Biochemist: The target is a DUF695 domain-containing protein from Bacteroidota, and the binder is a minibinder of 88 residues. Here are the two chains.
Target sequence: MKIQNHWFEDGPILPIEFTRISSDNRVTLIIDKEAKPIRTLWALMNCTDIDEAKNSLIEREGVKKDSLIHFVNQKDNVTDEIQVEIQNWLKEKNIDSAIWTGLSFSAKTDNERPSVVKIIAHLNEIEHNERQLAEEYIRKAPRQIDTEYRRQIEKEFGWKPID
Starting binder sequence: QRYQDAMIMFYPPSNYNSGNYGSGGAIAMAEAWLEMLRDMLEELSDQEAAAAGEVDEEAIEERRQQREFLERNYEETSEELRRLQAQQ

Predicted complex (target, then binder):
């Protein structure tokens, strides 16, 4: 039985911002506790053929909590404010657990939050091919992900959301 | 019976809802999964850099196995995405 893949626009409200310079020089979204919280998006993982690969990773990861992917179960005893917010959202939706990726600030910015001026300078300095991929990443983010850095990047480069 | 998990995505494809009713939905999901895999590979690289000079053989081997697993998933998902796109 094939289940429709569907993204929902009523995910947990989380502080996210384009404040990481990735190893391939994109400017990527991370959880950034200094950012204004905004409504995120979510999907059910059991809707596609890739669900089994993801479930296998989650089961393997159940033995390592400091892993590459974050996880919280609806019934876990959590204290971190991000995990608390996600857990409250899980209870509201009656969903068992959530996964998300949560990278830190990059060594390229000395493991500190970069200013938007530094991000704009970075985007001006990278190679043309890298800038094209960075543009694609930022513009493909849903319009709902309306962050301060995204607005400044749009003003500077004209990188408007796609769709 | 599978348990219900949510994937919270800061970066689903921009056409995520317009593709929900067909092969476009599968393409959108594969693209989102590739981005999650990129994030996981990026985190692994950060962990490897932070552990430079480590002599704990079990930790080194674990990260090596994690990298192989993630790279295979990335390649398989990329191949599936190309196959889906060729059907359009």
């Amino acid at each position: 039985m094939k289940i429709q893949n569907h993204w929902f626009e009523d995910g947990p409200i989380l502080p996210i911002e384009f404040t990481r310079i990735s190893s391939d020089n994109r400017v990527t979204l991370i959880i950034d506790k200094e950012a204004k919280p905004i409504r995120t998006l979510w999907a059910l993982m059991n809707c596609t053929d890739i669900d089994e690969a993801k479930n296998s990773l989650i089961e393997r990861e159940g033995v390592k909590k400091d892993s590459l992917i974050h996880f919280v179960n609806q019934k876990d005893n959590v204290t971190d404010e991000i995990q608390v917010e996600i857990q409250n959202w899980l209870k509201e939706k009656n969903i068992d657990s959530a996964i998300w990726t949560g990278l830190s600030f990059s060594a390229k910015t000395d493991n500190e939050r970069p200013s938007v001026v530094k991000i704009i300078a970075h985007l001006n300095e990278i190679e043309h091919n890298e800038r094209q991929l960075a543009e694609e990443y930022i513009r493909k983010a849903p319009r709902q992900i309306d962050t301060e850095y995204r607005r400044q990047i749009e003003k500077e480069f004209g990188w408007k959301p796609i769709d | 019976q599978r348990y219900q998990d949510a994937m919270i995505m800061f970066y689903p494809p921009s056409n995520y809802n317009s593709g929900n009713y067909g092969s476009g939905g599968a393409i959108a999901m594969a693209e989102a999964w590739l981005e999650m895999l990129r994030d996981m590979l990026e985190e692994l690289s950060d962990q490897e850099a932070a552990a430079a000079g480590e002599v704990d053989e079990e930790a080194i081997e674990e990260r090596r196995q994690q990298r192989e697993f993630l790279e295979r998933n990335y390649e398989e998902t990329s191949e599936e995405l190309r196959r889906l796109q060729a059907q359009q």
How does the starting design sit on the target?

Structural biologist: One caution first: every structure and every effect discussed here is a model's prediction, and no experiment has tested any of them. In the modelled complex, the binder's first strand, residues 4 to 8, lies between two target strands. Its backbone hydrogen-bonds to the target's Ala43 and Met45 on one side and to Ser97 and Ile99 on the other. The loop that follows crosses the target's Trp7, Leu41, Tyr137 and Pro142. Helix 1 then runs over an apolar patch, Leu68, Ile69, Thr101 and Leu103, edged by two target arginines, Arg20 and Arg26. Helix 2 adds only a few contacts, near the target's Leu57 and Lys64.

Biochemist: Start on helix 1. What does isoleucine in place of Met40 do?

Structural biologist: This candidate is predicted to leave binding about where it was, so the starting design remains the incumbent. Met40 lies against the target's Leu68 and Ile69; Ile40 keeps both and adds Leu103. Swapping one apolar side chain for another of similar size probably changes little here.

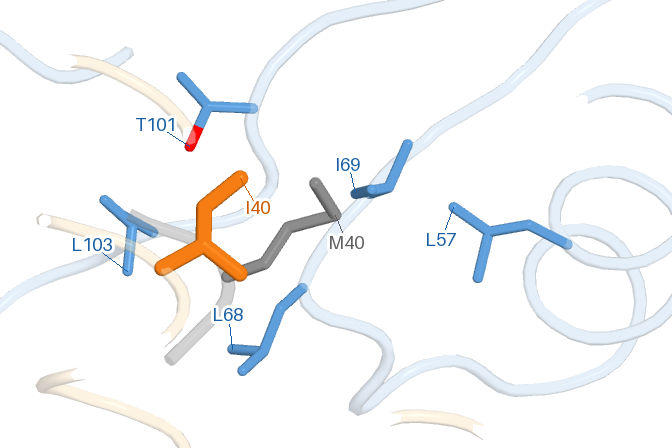
Isoleucine in place of Met40, with the old side chain in gray, the new one in orange and the target's Leu57, Leu68, Ile69, Thr101 and Leu103 in blue. Throughout, dashed lines are the polar contacts of just the one model drawn; the discussion ignores those that don't recur across predictions.

Biochemist: The next candidate pairs two changes: alanine in place of Pro12, in the loop, and isoleucine in place of Met29, in helix 1.

Structural biologist: Together they are predicted to strengthen binding, and this becomes the incumbent. Pro12 packs on the target's Trp7, Leu41 and Pro142, and Ala12 gives up most of that. Met29 touches Asn5 and Trp7, whereas Ile29 settles among Ile3, His6, Trp7 and Ala43. The better apolar fit at 29 may be what helps, but the whole pose also shifts and the two changes were never separated.

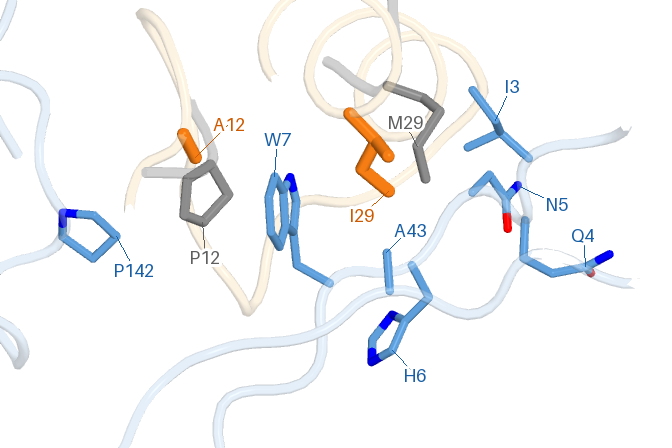
Alanine in place of Pro12 and isoleucine in place of Met29, with the target's Ile3, Gln4, Asn5, His6, Trp7, Ala43 and Pro142.

Biochemist: On helix 2, what about tyrosine in place of Phe69?

Structural biologist: No real change in binding is predicted, and the incumbent stays. Both rings rest on the same target residues, Glu59, Arg60, Val63 and Ile69. The added hydroxyl is probably tolerated because the surroundings are partly charged already.

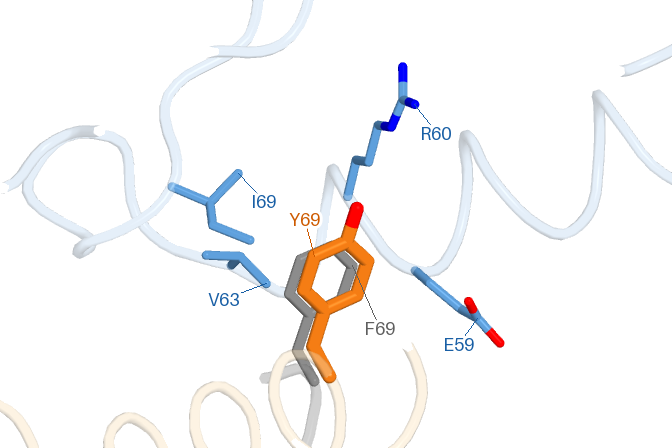
Tyrosine in place of Phe69, with the target's Glu59, Arg60, Val63 and Ile69.

Biochemist: Now the start of the strand: leucine in place of Tyr3.

Structural biologist: Again binding is predicted to hold level, and the incumbent is kept. That is surprising from the contacts. Tyr3 packs on the target's Ala53 and Asp96 and hydrogen-bonds to Asn73 and Ser97; Leu3 retains only the packing on Asp96. The neighbouring Gln4 also loses backbone hydrogen bonds to Asp96 and Ser97. Nothing in the modelled contacts shows what makes up for these losses.

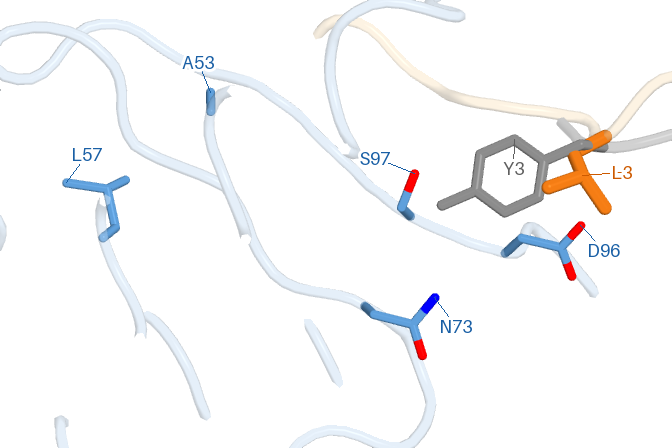
Leucine in place of Tyr3, with the target's Ala53, Leu57, Asn73, Asp96 and Ser97.

Biochemist: The next candidate carries three changes: tryptophan in place of Pro13, phenylalanine in place of Gly25 and leucine in place of Asp39.

Structural biologist: The set is predicted to weaken binding greatly, so the incumbent stands. Beforehand, Pro13 and Gly25 make only slight contact with the target, while Asp39 forms a salt bridge with the target's Arg26. The model cannot place the altered binder reliably, so there are no new contacts to interpret. Two bulky rings where small residues sat, and a lost charge beside an arginine, are all plausible causes, but nothing here tells them apart.

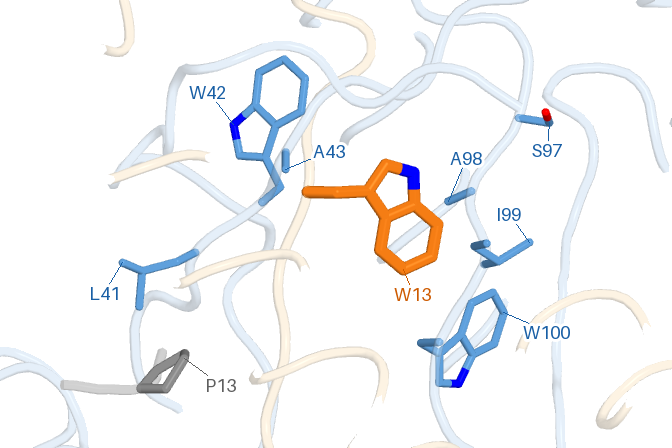
Tryptophan in place of Pro13, laid onto the earlier design's pose, with the target's Leu41, Trp42, Ala43, Ser97, Ala98, Ile99 and Trp100.

Biochemist: Back to position 40, this time with tyrosine in place of Met40.

Structural biologist: This single change is predicted to weaken binding by a large margin, and the incumbent is retained. In the current pose Met40 reaches the target's Leu68, Ile69, Thr101 and Leu103. Tyr40 keeps all but Leu68, and nearby Gln66 loses its hydrogen bond to the backbone of that same leucine. A larger, stiffer side chain with a polar end probably suits this patch less well than a flexible, apolar one.

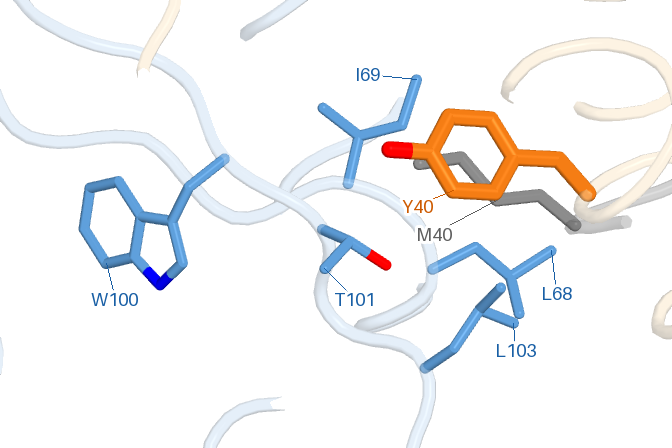
Tyrosine in place of Met40, with the target's Leu68, Ile69, Trp100, Thr101 and Leu103.

Biochemist: A little further along helix 1, glutamine in place of Glu43 comes with glutamate in place of Leu44.

Structural biologist: The pair is predicted to weaken binding severely, and the incumbent does not change. Glu43 forms a salt bridge with the target's Arg20 and packs on Leu68 and Leu103. Gln43 keeps the packing and hydrogen-bonds to Arg20 and Ser104, but it has no charge to offer the arginine. Residue 44 lies at the edge of Leu68 in either form. The missing charge pair is a likely cost, though the new charge at 44 could contribute.

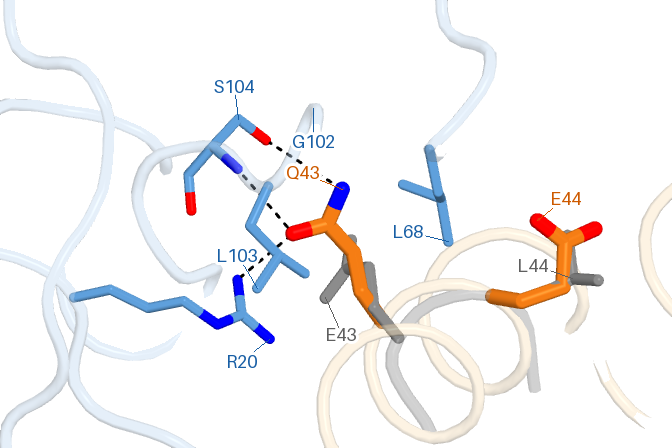
Glutamine in place of Glu43 and glutamate in place of Leu44, with the target's Arg20, Leu68, Gly102, Leu103 and Ser104.

Biochemist: In the loop, tryptophan in place of Tyr16, together with aspartate in place of Glu58 on helix 2?

Structural biologist: The forecast is essentially unchanged binding, so the incumbent stays. Tyr16 packs on the target's Trp7, Leu41 and Pro142, while Trp16 holds on to Trp7 alone. Glu58 barely reaches Lys64, and Asp58 does not reach the target. Stacking on Trp7 may be the part that matters, since another aromatic ring serves about as well.

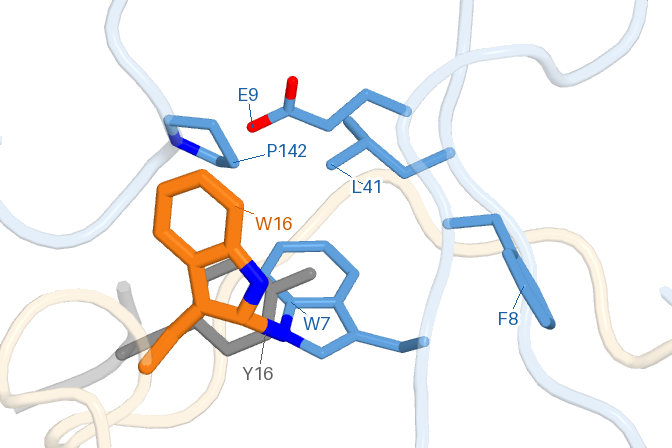
Tryptophan in place of Tyr16, with the target's Trp7, Phe8, Glu9, Leu41 and Pro142.

Biochemist: And asparagine in place of Tyr11, in the same loop?

Structural biologist: That change alone is predicted to strengthen binding, and it is carried forward in a new incumbent. Tyr11 packs on the target's Tyr137 and Lys140. Asn11 still touches both, adds Ala141, and its side chain hydrogen-bonds to the backbone of Tyr137 and Ala141. A small polar side chain seems to suit the exposed backbone here. Elsewhere, the binder's Glu35 gains a salt bridge with Lys140.

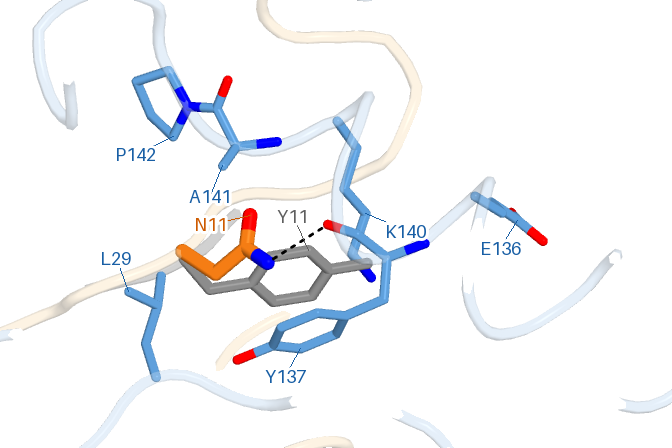
Asparagine in place of Tyr11, with the target's Leu29, Glu136, Tyr137, Lys140, Ala141 and Pro142.

Biochemist: In the middle of the strand, serine in place of Ala6 is combined with glutamate in place of Ala26, at the start of helix 1.

Structural biologist: Binding is predicted to weaken, so the incumbent remains. Ala6 packs on the target's Trp42, Trp89, Ile95 and Ala98. Ser6 loses Ala98 but gains a side-chain hydrogen bond to the backbone of Ser97, and the strand pairing survives. At 26, the backbone hydrogen bond to the target's Asn5 disappears. A polar group among tryptophans may be unwelcome, but the change at 26 could equally be responsible.

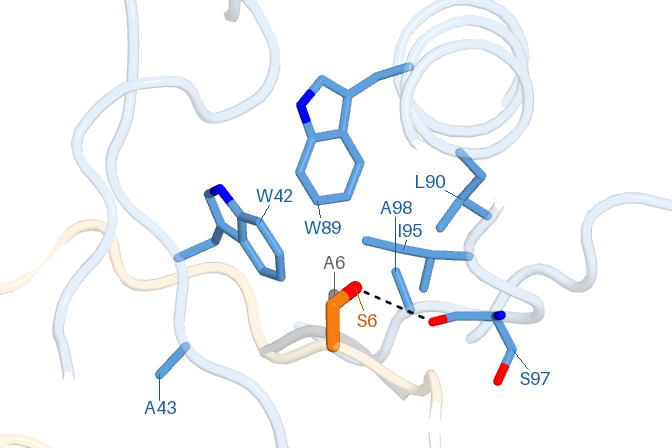
Serine in place of Ala6, with the target's Trp42, Ala43, Trp89, Leu90, Ile95, Ser97 and Ala98.

Biochemist: Position 40 once more: leucine in place of Met40, with glutamine in place of Glu80 on helix 2.

Structural biologist: This candidate, too, is predicted to weaken binding, and the incumbent holds. Leu40 keeps the target's Leu68, Ile69 and Leu103 but drops Thr101. Glu80 packs on the target's Ile3, and Gln80 makes no lasting contact. Either loss could matter. Since isoleucine at 40 cost nothing in the starting design, the leucine cannot simply be blamed.

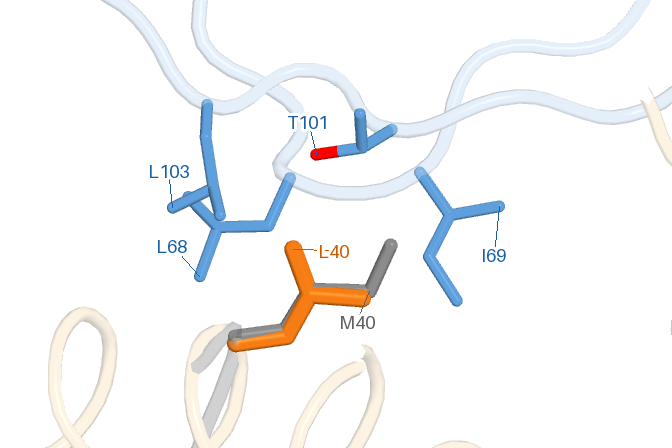
Leucine in place of Met40, with the target's Leu68, Ile69, Thr101 and Leu103.

Biochemist: What of proline in place of Ser18, in the loop, with threonine in place of Glu43?

Structural biologist: The two are predicted to weaken binding heavily, leaving the incumbent in place. Residue 18 has no steady target contact before or after. Thr43 still packs on the target's Leu68 and Leu103 and hydrogen-bonds to Arg20, but the salt bridge is gone. The binder's Asp39 now pairs with Arg20 and abandons Arg26. As with glutamine at 43, losing the negative charge is the likeliest cost, although a proline could also disturb the loop.

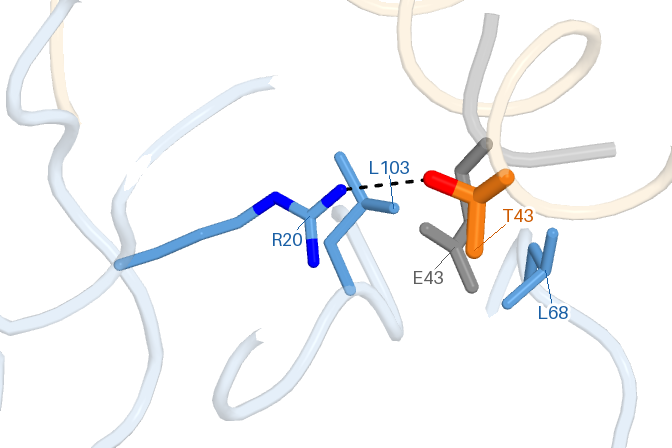
Threonine in place of Glu43, with the target's Arg20, Leu68 and Leu103.

Biochemist: Next comes a triple: asparagine in place of Gln4, leucine in place of Asp5 and glycine in place of Met36.

Structural biologist: As a set they are predicted to strengthen binding, and they form the new incumbent. Asn4 repeats the contacts of Gln4: packing on the target's Leu44 and backbone hydrogen bonds to Asp96 and Ser97. Asp5 packs on Met45 and hydrogen-bonds to Ser97. Leu5 gives up that side-chain bond but packs on Met45, Phe71, Ser97, Ala98 and Ile99, with its backbone pairing intact. Gly36 drops Met36's contact with Thr101. An apolar side chain at 5 is the most plausible source of the gain, but no candidate tests it alone.

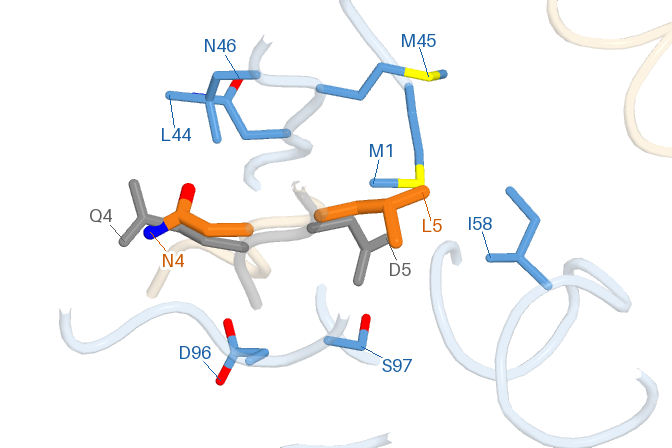
Leucine in place of Asp5 and asparagine in place of Gln4, with the target's Met1, Leu44, Met45, Asn46, Ile58, Asp96 and Ser97.

Biochemist: Now histidine in place of Gln1, tryptophan in place of Phe69 and arginine in place of Glu80.

Structural biologist: Here binding is predicted to weaken, and the incumbent is unchanged. Phe69 now packs on the target's Leu57, Ile58, Ile69, Phe71 and Ile99; Trp69 keeps only Ile58 and Ile69. Glu80 packs on Lys2 and Ile3 and hydrogen-bonds to the backbone of Ile3, all of which Arg80 loses. Residue 1 touches the target only lightly in both forms. Tryptophan may be too large for the site at 69, but the pose shifts and the causes stay mixed.

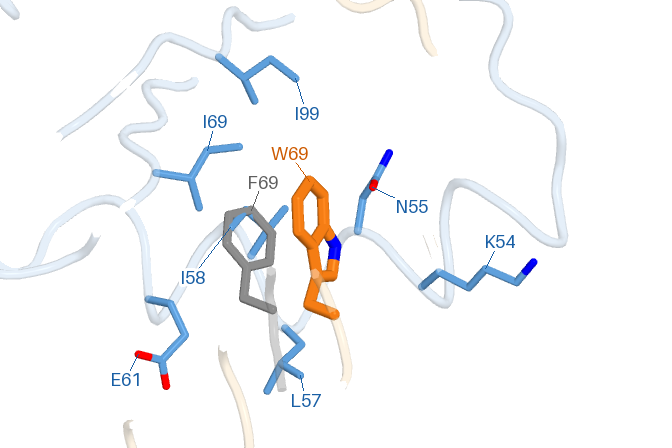
Tryptophan in place of Phe69, with the target's Lys54, Asn55, Leu57, Ile58, Glu61, Ile69 and Ile99.

Biochemist: In the strand again, leucine in place of Met7?

Structural biologist: Binding is predicted to stay about the same, so the incumbent is kept. Met7 packs on the target's Ile3, Ala43, Met45 and Ile99. Leu7 keeps Ala43 and Met45, along with the backbone pairing to Ala43. Both side chains are apolar and similar in size, which probably explains the tie.

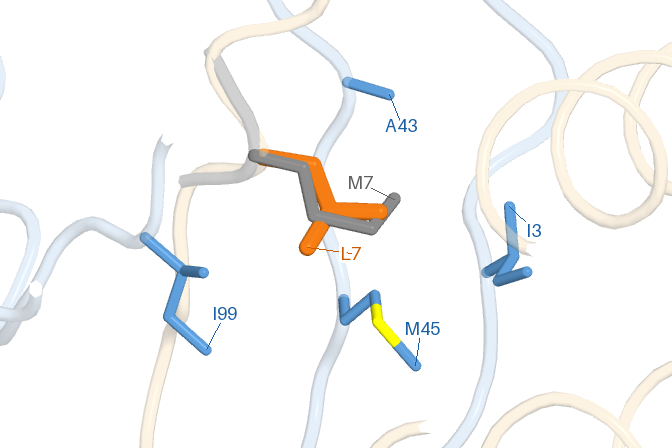
Leucine in place of Met7, with the target's Ile3, Ala43, Met45 and Ile99.

Biochemist: Another triple: proline in place of Ala12, alanine in place of Ser14 and glutamate in place of Gln65.

Structural biologist: The combination is predicted to weaken binding, and the incumbent survives. Yet several contacts grow. Pro12 packs on the target's Trp7, Leu41 and Pro142, and Ala14 gains Lys140. Gln65's hydrogen bond to Lys64 gives way to a salt bridge between Glu65 and Arg60, with the target's Glu61 close by as a like charge. That repulsion may cost something, but the contacts do not really account for the result.

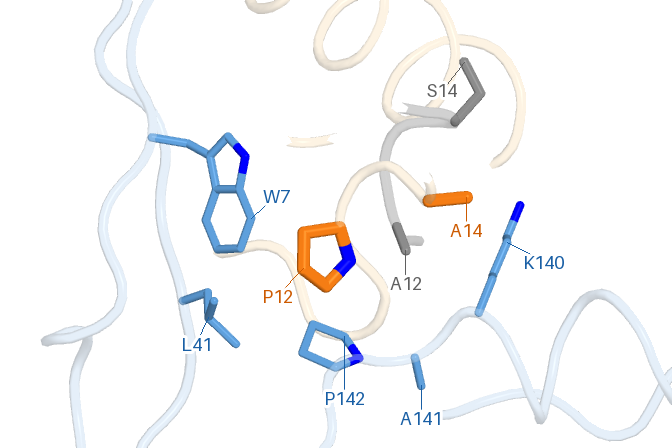
Proline in place of Ala12 and alanine in place of Ser14, with the target's Trp7, Leu41, Lys140, Ala141 and Pro142.

Biochemist: Which design stands at the end?

Structural biologist: The incumbent with Asn4, Leu5, Asn11, Ala12, Ile29 and Gly36 is the best overall, and its binding is predicted to be far stronger than the starting design's.
Final binder sequence: QRYNLAMIMFNAPSNYNSGNYGSGGAIAIAEAWLEGLRDMLEELSDQEAAAAGEVDEEAIEERRQQREFLERNYEETSEELRRLQAQQ

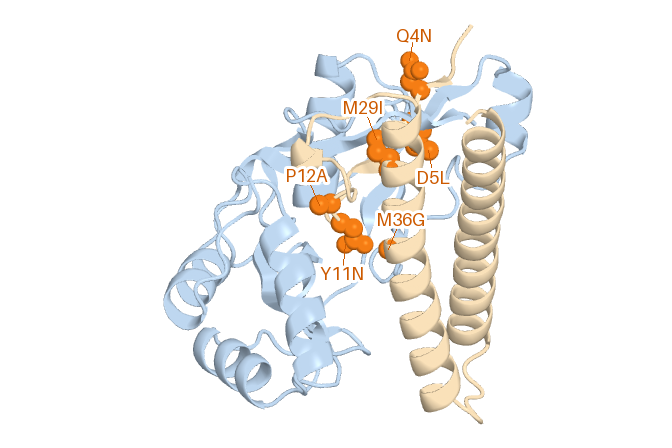
The whole final complex, with the target in pale blue, the binder in pale orange and the side chains that differ from the start as orange spheres.

Biochemist: So what does this target want from a binder?

Structural biologist: The predictions favor a strand at residues 4 to 8 that pairs with both target strands. Its side chains should be mostly apolar: leucine at 5, small alanine at 6, and methionine or leucine at 7. The support for 5 and 6 comes from combined changes.

In the loop, asparagine at 11 is favored on its own evidence, an aromatic ring at 16 suits Trp7, and alanine at 12 looks preferable to proline, though only in combinations. On helix 1, isoleucine at 29 fits the apolar surroundings of Trp7, again with shared credit.

Position 43 calls for glutamate facing Arg20; both neutral replacements come out far worse, each alongside another change. Position 40 favors methionine: tyrosine is clearly poor, isoleucine was neutral in the starting design, and leucine remains uncertain. On helix 2, phenylalanine or tyrosine serves at 69, while tryptophan is doubtful. Glutamate at 80 looks worth keeping.

The predictions advise against stripping the acid that faces Arg20 and against putting tyrosine on the Leu68 and Ile69 patch. They also urge caution with large rings at 13 and 25 and with removing Asp39, whose separate effects remain unknown.